The target is a ferritin-like domain-containing protein from the Bacteroidota/Chlorobiota group.

Target sequence: MTNEIICNRLNEILALEISGALMYLHYSYYIYGHARIPIVGWLRSQSSEGMTHATEVGDKIISFGGDPVTAGSNKFNPSFESLDDMLRQTLRLEKEAFDAYAKLLGEVESENLVLRVFLENKIAEESEHIEEIEKMLRPDVVH

Starting binder sequence: QDDDVRTAFGILKHQLDNGLISAEEFERHIEALLAESGDKYVLRYDPDKGEYELVTAEEFRRQ

Folding the sequences together gives this model.
């Protein structure tokens, strides 16, 4: 892959990370009630973590001589009907990010070790997030 | 539909498990949510599993 192609793929990923960070922030505005304050905190922490990921991808684009995009790519649904629906929408976007990192890793030549390690680390992080959200959706309830 | 209490429990338990909130804070917020929902669930600590669980009020009363 040329550096131009690598940067185009990384910019697709950067746009997903920006969209995810904005999604978590946006949803945090619509969680009401003092009993739910820690949920607002969790959402805003996820937004901040998404911006950290965006920073790392943007810096990688710079290192390959590219120009990072300034806007997210995917529109998320600006509303949700329940916390379950909210989590399912976050899960969808997290899986899109995971798939984008995994697809790029499959395209990168074996000798590009620094980029491959970077992508592997991001895949592991996204997998952990996906697993955690899936667990939140299926907590044990004794009937 | 299934109420927000179950999903909120999942989110808050994740925060508890990662040390982002205290057990006191977790219990306070979950108990408030249970009161808002008409007390469909009871919060219980399972010492065998070492974790919190939700029990339906119906099941809790049978015990």
């Amino acid at each position: 892959m040329t550096n131009e192609i690598i940067c185009n793929r990384l910019n697709e990923i950067l746009a997903l990370e920006i969209s995810g960070a904005l999604m978590y922030l946006h949803y945090s505005y619509y969680i009401y009630g003092h009993a739910r304050i820690p949920i607002v905190g969790w959402l805003r922490s996820q937004s901040s973590e998404g911006m950290t990921h965006a920073t790392e991808v943007g810096d990688k684009i710079i290192s390959f001589g590219g120009d990072p995009v300034t806007a997210g790519s995917n529109k998320f649904n600006p509303s949700f009907e329940s916390l379950d629906d909210m989590l399912r929408q976050t899960l969808r976007l997290e899986k899109e990010a995971f798939d984008a990192y995994a697809k790029l890793l499959g395209e990168v030549e074996s000798e590009n070790l620094v980029l491959r390690v970077f992508l592997e680390n991001k895949i592991a992080e996204e997998s952990e997030h996906i697993e955690e959200i899936e667990k939140m959706l299926r907590p044990d309830v004794v009937h | 539909q299934d109420d927000d209490v179950r999903t909120a429990f999942g989110i808050l338990k994740h925060q508890l498990d990662n040390g982002l909130i205290s057990a006191e804070e977790f219990e306070r917020h979950i108990e408030a949510l249970l009161a808002e929902s008409g007390d469909k669930y009871v919060l219980r600590y399972d010492p065998d599993k070492g974790e919190y669980e939700l029990v339906t009020a119906e099941e809790f009363r049978r015990q």

Every structure and outcome described here is computed from predicted interfaces; none has been measured in the laboratory.

## Trial 1: R62L

R62 sits on the binder's third helix, near the end of the chain, where it only grazes the target's H143. The swap replaces a long, charged side chain with a shorter, greasy one.

R62L is a poorer predicted binder than the starting design, which remains the current lead. L62 finds no lasting contact on the target. Other contacts go too: binder H29 no longer hydrogen-bonds to the backbone of target A35, and binder T56 loses both its backbone pairing with V142 and its contact with H143. Because R62 itself touched so little, its own contacts don't explain the size of the effect.

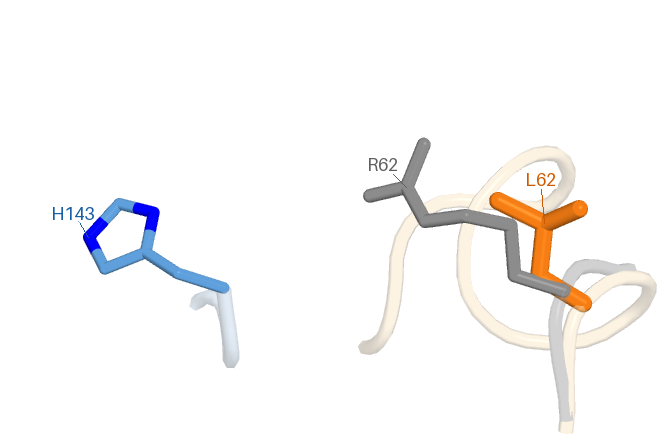
R62L beside the target's H143, with the old side chain in gray, the new one in orange and the target in blue. Dashes in these pictures mark polar contacts in a single prediction; some don't hold up in repeat predictions, and the text doesn't count them.

## Trial 2: Q1Y, A8V and R62T

Three swaps go into the current lead together. Q1, in the loop that begins the binder, has no steady contact. A8, on the first helix, lightly touches the target's I39 and L83. R62 again only brushes H143.

The triple variant is a far poorer predicted binder, and the lead stands. The prediction no longer settles on a trustworthy placement, so there are no new contacts to read. Valine is bulkier than alanine, and crowding at position 8 is a possible cause, but the trial cannot separate it from the other two swaps.

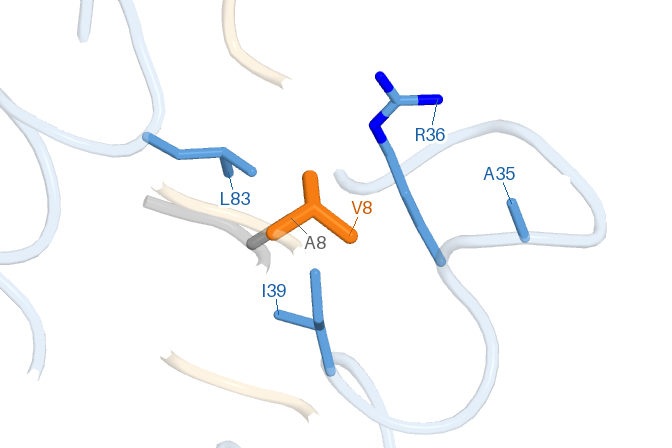
A8V on the binder's first helix, near the target's A35, R36, I39 and L83.

## Trial 3: V55A

V55 lies on the binder's second strand and rests against the target's V142, a contact between two greasy side chains. Alanine keeps the greasy character but gives up most of the size.

The result is on a par with the current lead, so V55 is retained. A55 makes only slight contact with V142, and binder E51 now lies near the target's D140, where two negative charges would be expected to repel. The even outcome suggests that the bulk of V55 contributes little to predicted binding.

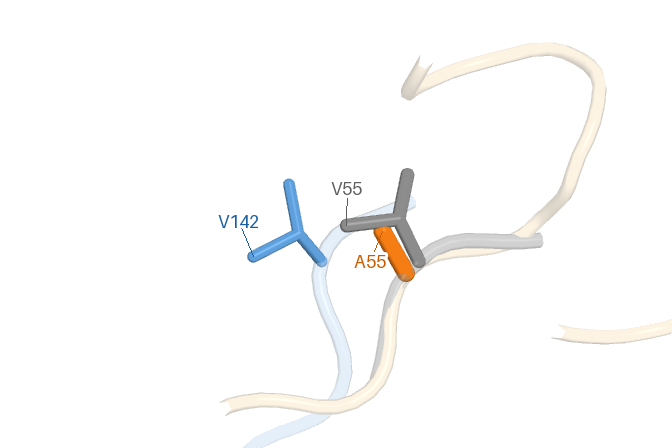
V55A on the binder's second strand, facing the target's V142.

## Trial 4: H14Y, R44K and L54Y

H14, on the first helix, packs against the target's E132 and M136. R44, on the first strand, makes slight contact with V142. L54, on the second strand, pairs with V142 through its backbone. All three change at once.

This combination is a far poorer predicted binder than the lead, which is unchanged. The model gives no reliable position for the binder, so the fate of each contact is unknown. R44K keeps the positive charge, which makes it the mildest change chemically, but nothing here assigns the loss to any one swap.

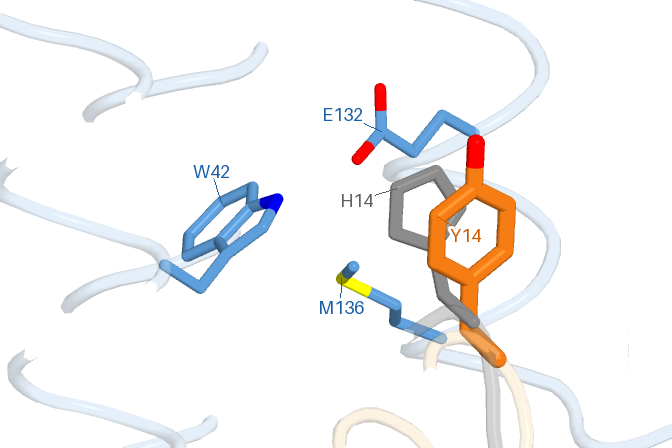
H14Y on the binder's first helix, near the target's W42, E132 and M136.

## Trial 5: L12V, H29Y and R62A

L12, on the first helix, packs on the target's P38. H29, on the second helix, hydrogen-bonds to the backbone of H34 and A35 and also packs on A35 and P38. R62 has its slight touch on H143. The three swaps trim a greasy side chain, bring in an aromatic ring and remove a charge.

Taken together, they match the current lead in predicted binding, and none is adopted. V12 still packs on P38, while Y29 lies against I37 and P38. A62 has no steady contact. Binder E36 gives up its salt bridge with the target's R36 and packs on H34 instead, as binder A32 also does, and D4 picks up S82. Gains and losses seem to offset one another.

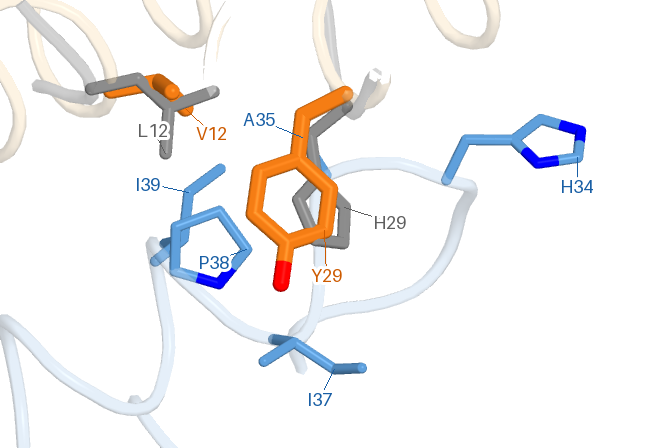
H29Y and L12V, near the target's H34, A35, I37, P38 and I39.

## Trial 6: F9L, L12V and E53D

F9, on the first helix, packs its aromatic ring on the target's P139. L12 packs on P38, one of the contacts just seen with valine in its place. E53, on the second strand, lightly touches V142.

The set is a far poorer predicted binder, and the lead stays as it was. No dependable arrangement emerges from the prediction. L12V was tolerated in the previous trial's company, which draws attention to F9L and E53D. Losing the ring at position 9 may matter, but the two are not tested apart.

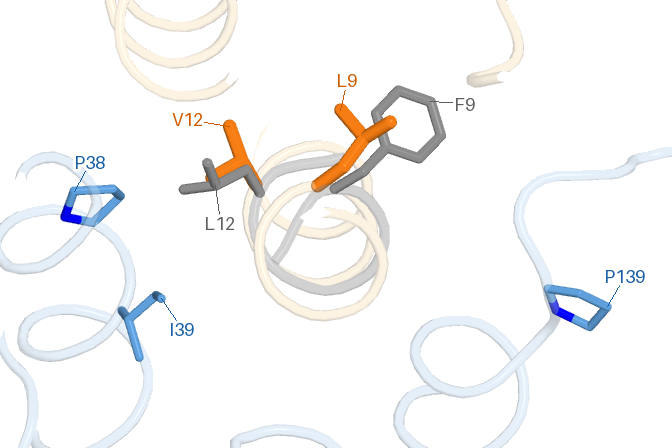
L12V and F9L on the binder's first helix, near the target's P38, I39 and P139.

## Trial 7: L54Y

This swap, seen earlier in a group, is now made alone. L54 pairs with the target's V142 through its backbone, so the contact does not depend directly on its side chain.

On its own, L54Y is a poorer predicted binder than the current lead, and L54 stays. The placement becomes uncertain. Tyrosine is larger and more polar than leucine, and may fit this strand less well. The swap could account for part of the loss in trial 4, though that loss was larger.

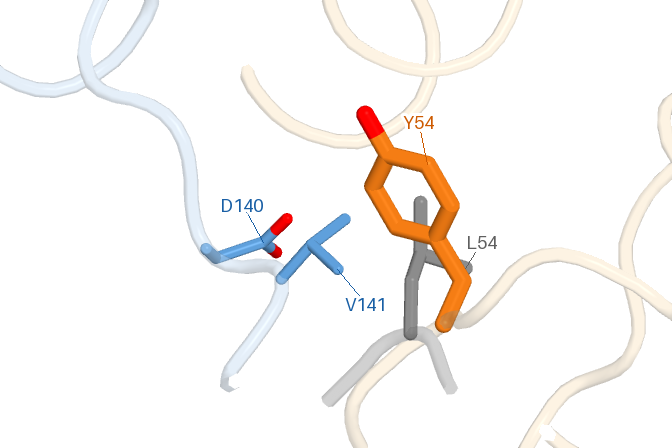
L54Y on the binder's second strand, near the target's D140 and V141.

## Trial 8: A8R, E36R and E53D

A8 makes its light contact with the target's I39 and L83. E36, on the second helix, forms a salt bridge with the target's R36. E53 has its slight touch on V142. Two of the swaps introduce arginine, and E36R reverses a charge.

The outcome is a far poorer predicted binder, and the lead does not change. Again the binder has no credible predicted position. An arginine at binder position 36 would face the target's own R36, so repulsion in place of attraction is a likely contributor, but the long side chain at position 8 could be another.

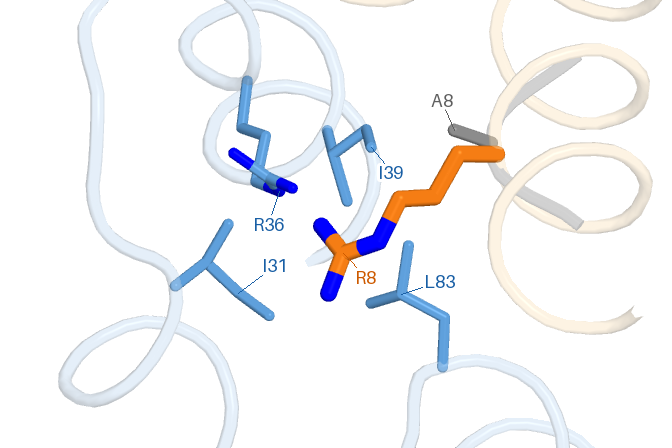
A8R laid onto the earlier design's pose, near the target's I31, R36, I39 and L83.

## Trial 9: Y41I

Y41 stands on the binder's first strand and packs on the target's V141. Isoleucine is also greasy, but it is smaller and has no aromatic ring.

Y41I is a poorer predicted binder, so the lead keeps its tyrosine. The swap leaves the predicted placement unsettled. Since isoleucine would normally suit a valine neighbor, greasiness alone does not seem to be enough here; the size or the ring of Y41 probably counts.

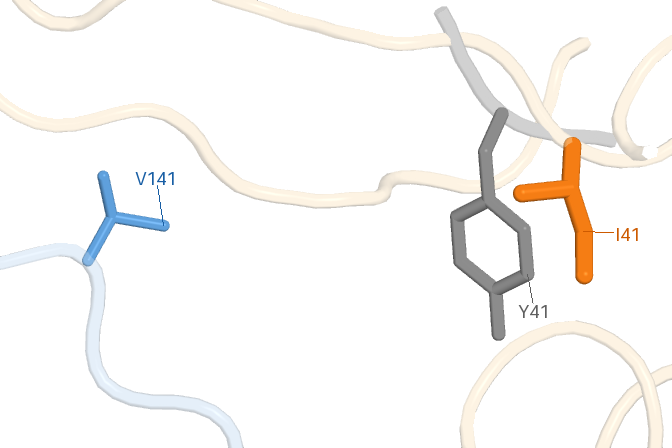
Y41I on the binder's first strand, beside the target's V141.

## Trial 10: N18K

N18 is near the end of the first helix and has no steady contact with the target. Lysine is longer and carries a positive charge.

N18K is a better predicted binder than the starting design and becomes the current lead. K18 forms a salt bridge with the target's E132, and this pairing of opposite charges is the likely reason for the gain. It comes despite some costs: H29 loses its hydrogen bond to the backbone of H34, and binder E51 sits near the like-charged D140.

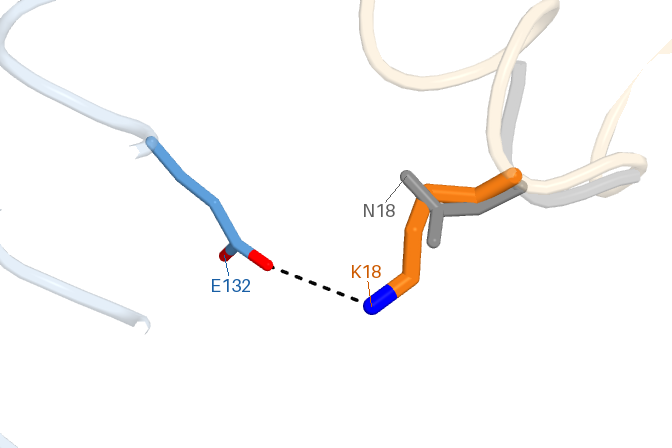
N18K on the binder's first helix, facing the target's E132.

## Trial 11: E59A

With K18 in place, the next swap is on the third helix. E59 packs on the target's H143, and alanine takes away both its charge and most of its length.

The variant is a better predicted binder, so the current lead now carries N18K and E59A. A59 still packs on H143, and nearby R62 gains a hydrogen bond to that residue's backbone. The smaller, uncharged side chain may leave R62 freer to make this contact.

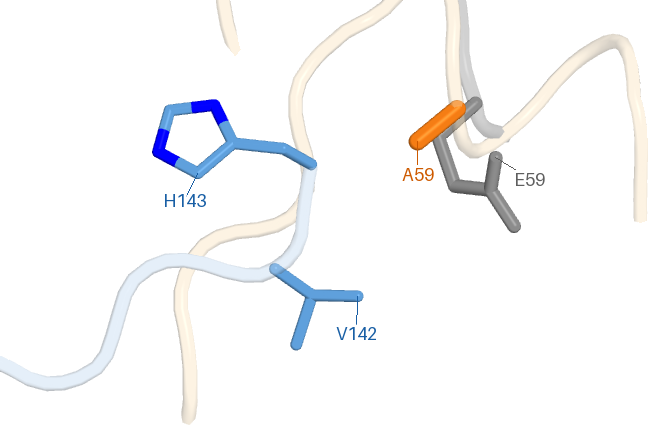
E59A on the binder's third helix, near the target's V142 and H143.

## Trial 12: R6I, L12V and H29Y

R6, on the first helix, packs on the target's P139 and V141 despite its charge. L12 packs on P38 and I39, and H29 on A35 and P38. Two of these swaps, L12V and H29Y, have appeared together before, alongside R62A.

The trio is a better predicted binder, and all three swaps join N18K and E59A in the current lead. Each new side chain keeps the neighbors of the old one, while Q15 loses its hydrogen bond to the backbone of P38. Greasy I6 plausibly suits P139 and V141 better than a charged arginine does. Still, the swaps arrive together, so the gain belongs to the set.

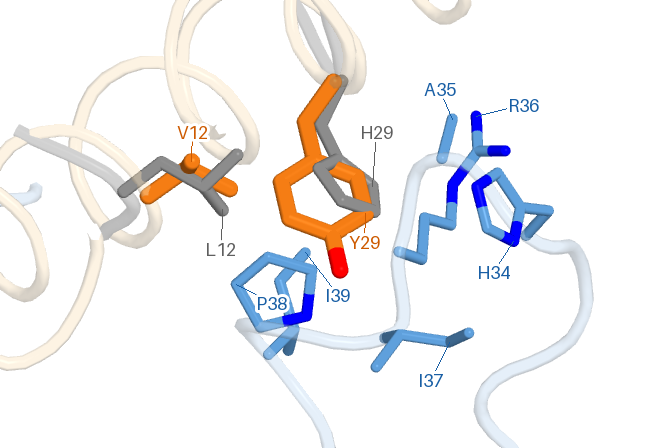
H29Y and L12V, near the target's H34, A35, R36, I37, P38 and I39.

## Trial 13: D4E, A8I and D48A

D4, at the start of the first helix, packs on the target's L83 and hydrogen-bonds to its backbone. A8 lightly touches I39 and L83. D48, in a loop, has no steady contact.

Together the swaps give a far poorer predicted binder, and the lead holds. E4 leaves L83 for a salt bridge with the target's R36, while binder E36 loses its own bridge to that residue. I8 packs on I39 and L83, Q15 regains its bond to the backbone of P38, and A48 touches nothing steadily. The added contacts do not rescue the design, and the trial does not show which swap is to blame.

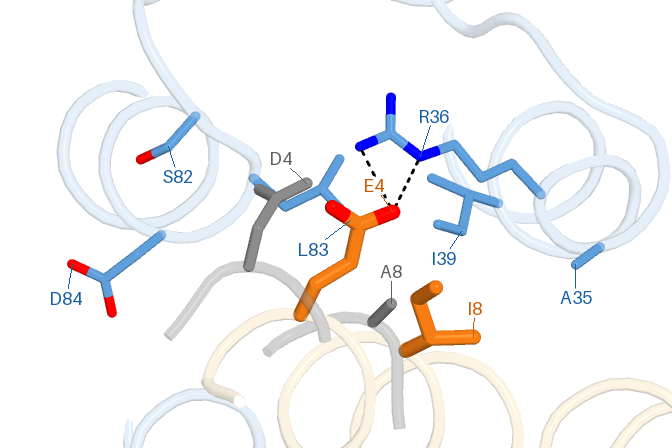
D4E and A8I on the binder's first helix, near the target's A35, R36, I39, S82, L83 and D84.

## Trial 14: D4E

Here the swap at position 4 is made alone. D4 holds L83 through packing and a hydrogen bond to its backbone, and glutamate carries the same charge on a slightly longer side chain.

D4E performs about as well as the lead in the prediction, and D4 is kept. E4 makes the same contacts with L83 that D4 did, which fits the similar chemistry. By itself, then, this swap does not account for the large loss in trial 13.

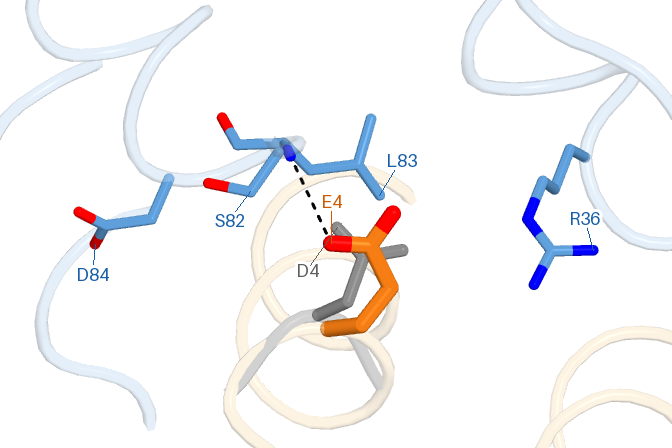
D4E on the binder's first helix, near the target's R36, S82, L83 and D84.

## Trial 15: I6F, F9H and G10K

All three positions are on the first helix. I6 packs on the target's P139 and V141, F9 packs on P139, and G10 lightly touches M136 and P139.

This is a far poorer predicted binder than the lead, which is unchanged. K10 does well locally: it packs on M136, hydrogen-bonds to the backbone of R138 and forms a salt bridge with D140. Yet F6 only grazes D140, H9 has no steady contact, and L54 loses its backbone pairing with D140 and V142. The loss of greasy contact with P139 and V141 may outweigh what K10 adds, though the swaps cannot be judged singly.

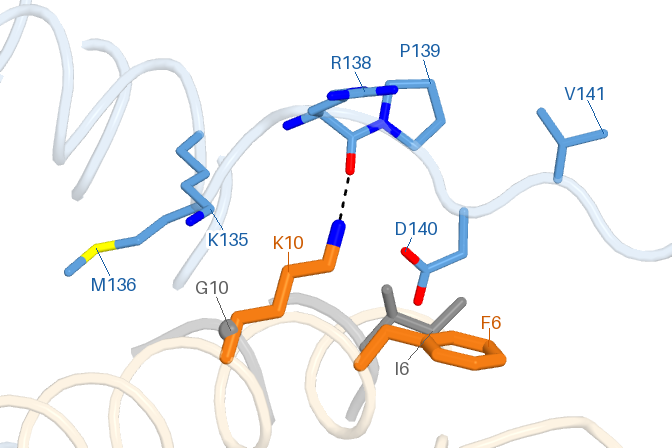
G10K and I6F on the binder's first helix, near the target's K135, M136, R138, P139, D140 and V141.

## Trial 16: A8I

The swap at position 8 is now made alone. A8 is a small residue with light contact to the target's I39 and L83, and isoleucine fills much more space.

A8I is a far poorer predicted binder, so A8 stays. I8 packs on R36, I39 and L83, and Q15 gains a bond to the backbone of P38 but loses its packing on W42. More contact at position 8 thus accompanies a much worse result. The likeliest reading is that the extra bulk crowds a close-fitting part of the interface.

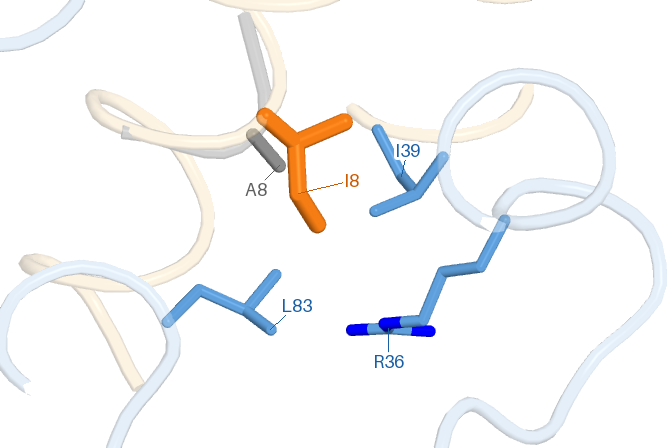
A8I on the binder's first helix, near the target's R36, I39 and L83.

## The overall best

The best design is the one that emerged from trial 12. It carries R6I, L12V, N18K, H29Y and E59A, and is a far better predicted binder than the starting design.

Final binder sequence: QDDDVITAFGIVKHQLDKGLISAEEFERYIEALLAESGDKYVLRYDPDKGEYELVTAEAFRRQ

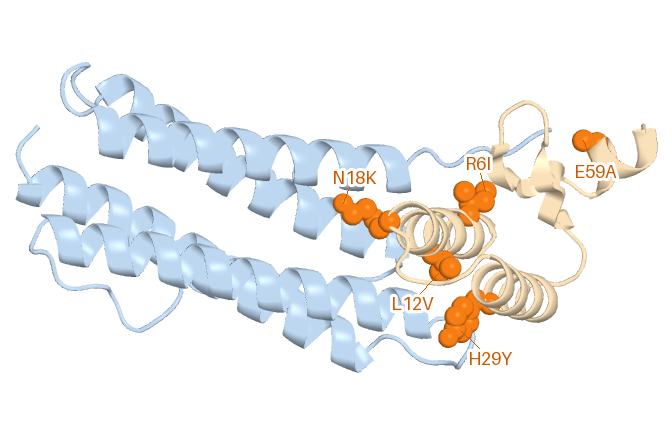
The whole final complex, with the target in pale blue, the binder in pale orange and the side chains that differ from the start as orange spheres.

## What this target wants from a binder

The predictions favor a first helix with a greasy face. I6 and F9 lie against the target's P139, with I6 also reaching V141, while I11 and V12 cover I39 and its neighbors. Swaps at positions 6 and 9 were tried only in groups, so their separate worth is uncertain. Position 8 gives a firmer lesson: keep it small. Isoleucine alone is heavily penalized, and the groups containing valine or arginine there also fare far worse.

Charge helps where it has a partner. A lysine at position 18 suits the target's E132. An acid at position 4 suits the backbone of L83, and aspartate and glutamate serve about equally well. E36 can pair with the target's R36, and reversing its charge looks unwise, though that was tested only in company. The bridge may not be essential, since the group in trial 5 lost it and still matched the lead.

On the second helix, tyrosine at position 29 works against A35 and P38 as part of a successful set. On the strands, the predictions favor keeping Y41 against V141 and L54 where the backbones pair. V55 is more forgiving, since alanine does about as well.

Near the target's H143, a small, uncharged residue at position 59 is favored over glutamate. Arginine is the safer choice at position 62: leucine alone is poorer, although alanine passed without net loss in a group. Above all, a new contact is not proof of a better design, as I8 and K10 both show.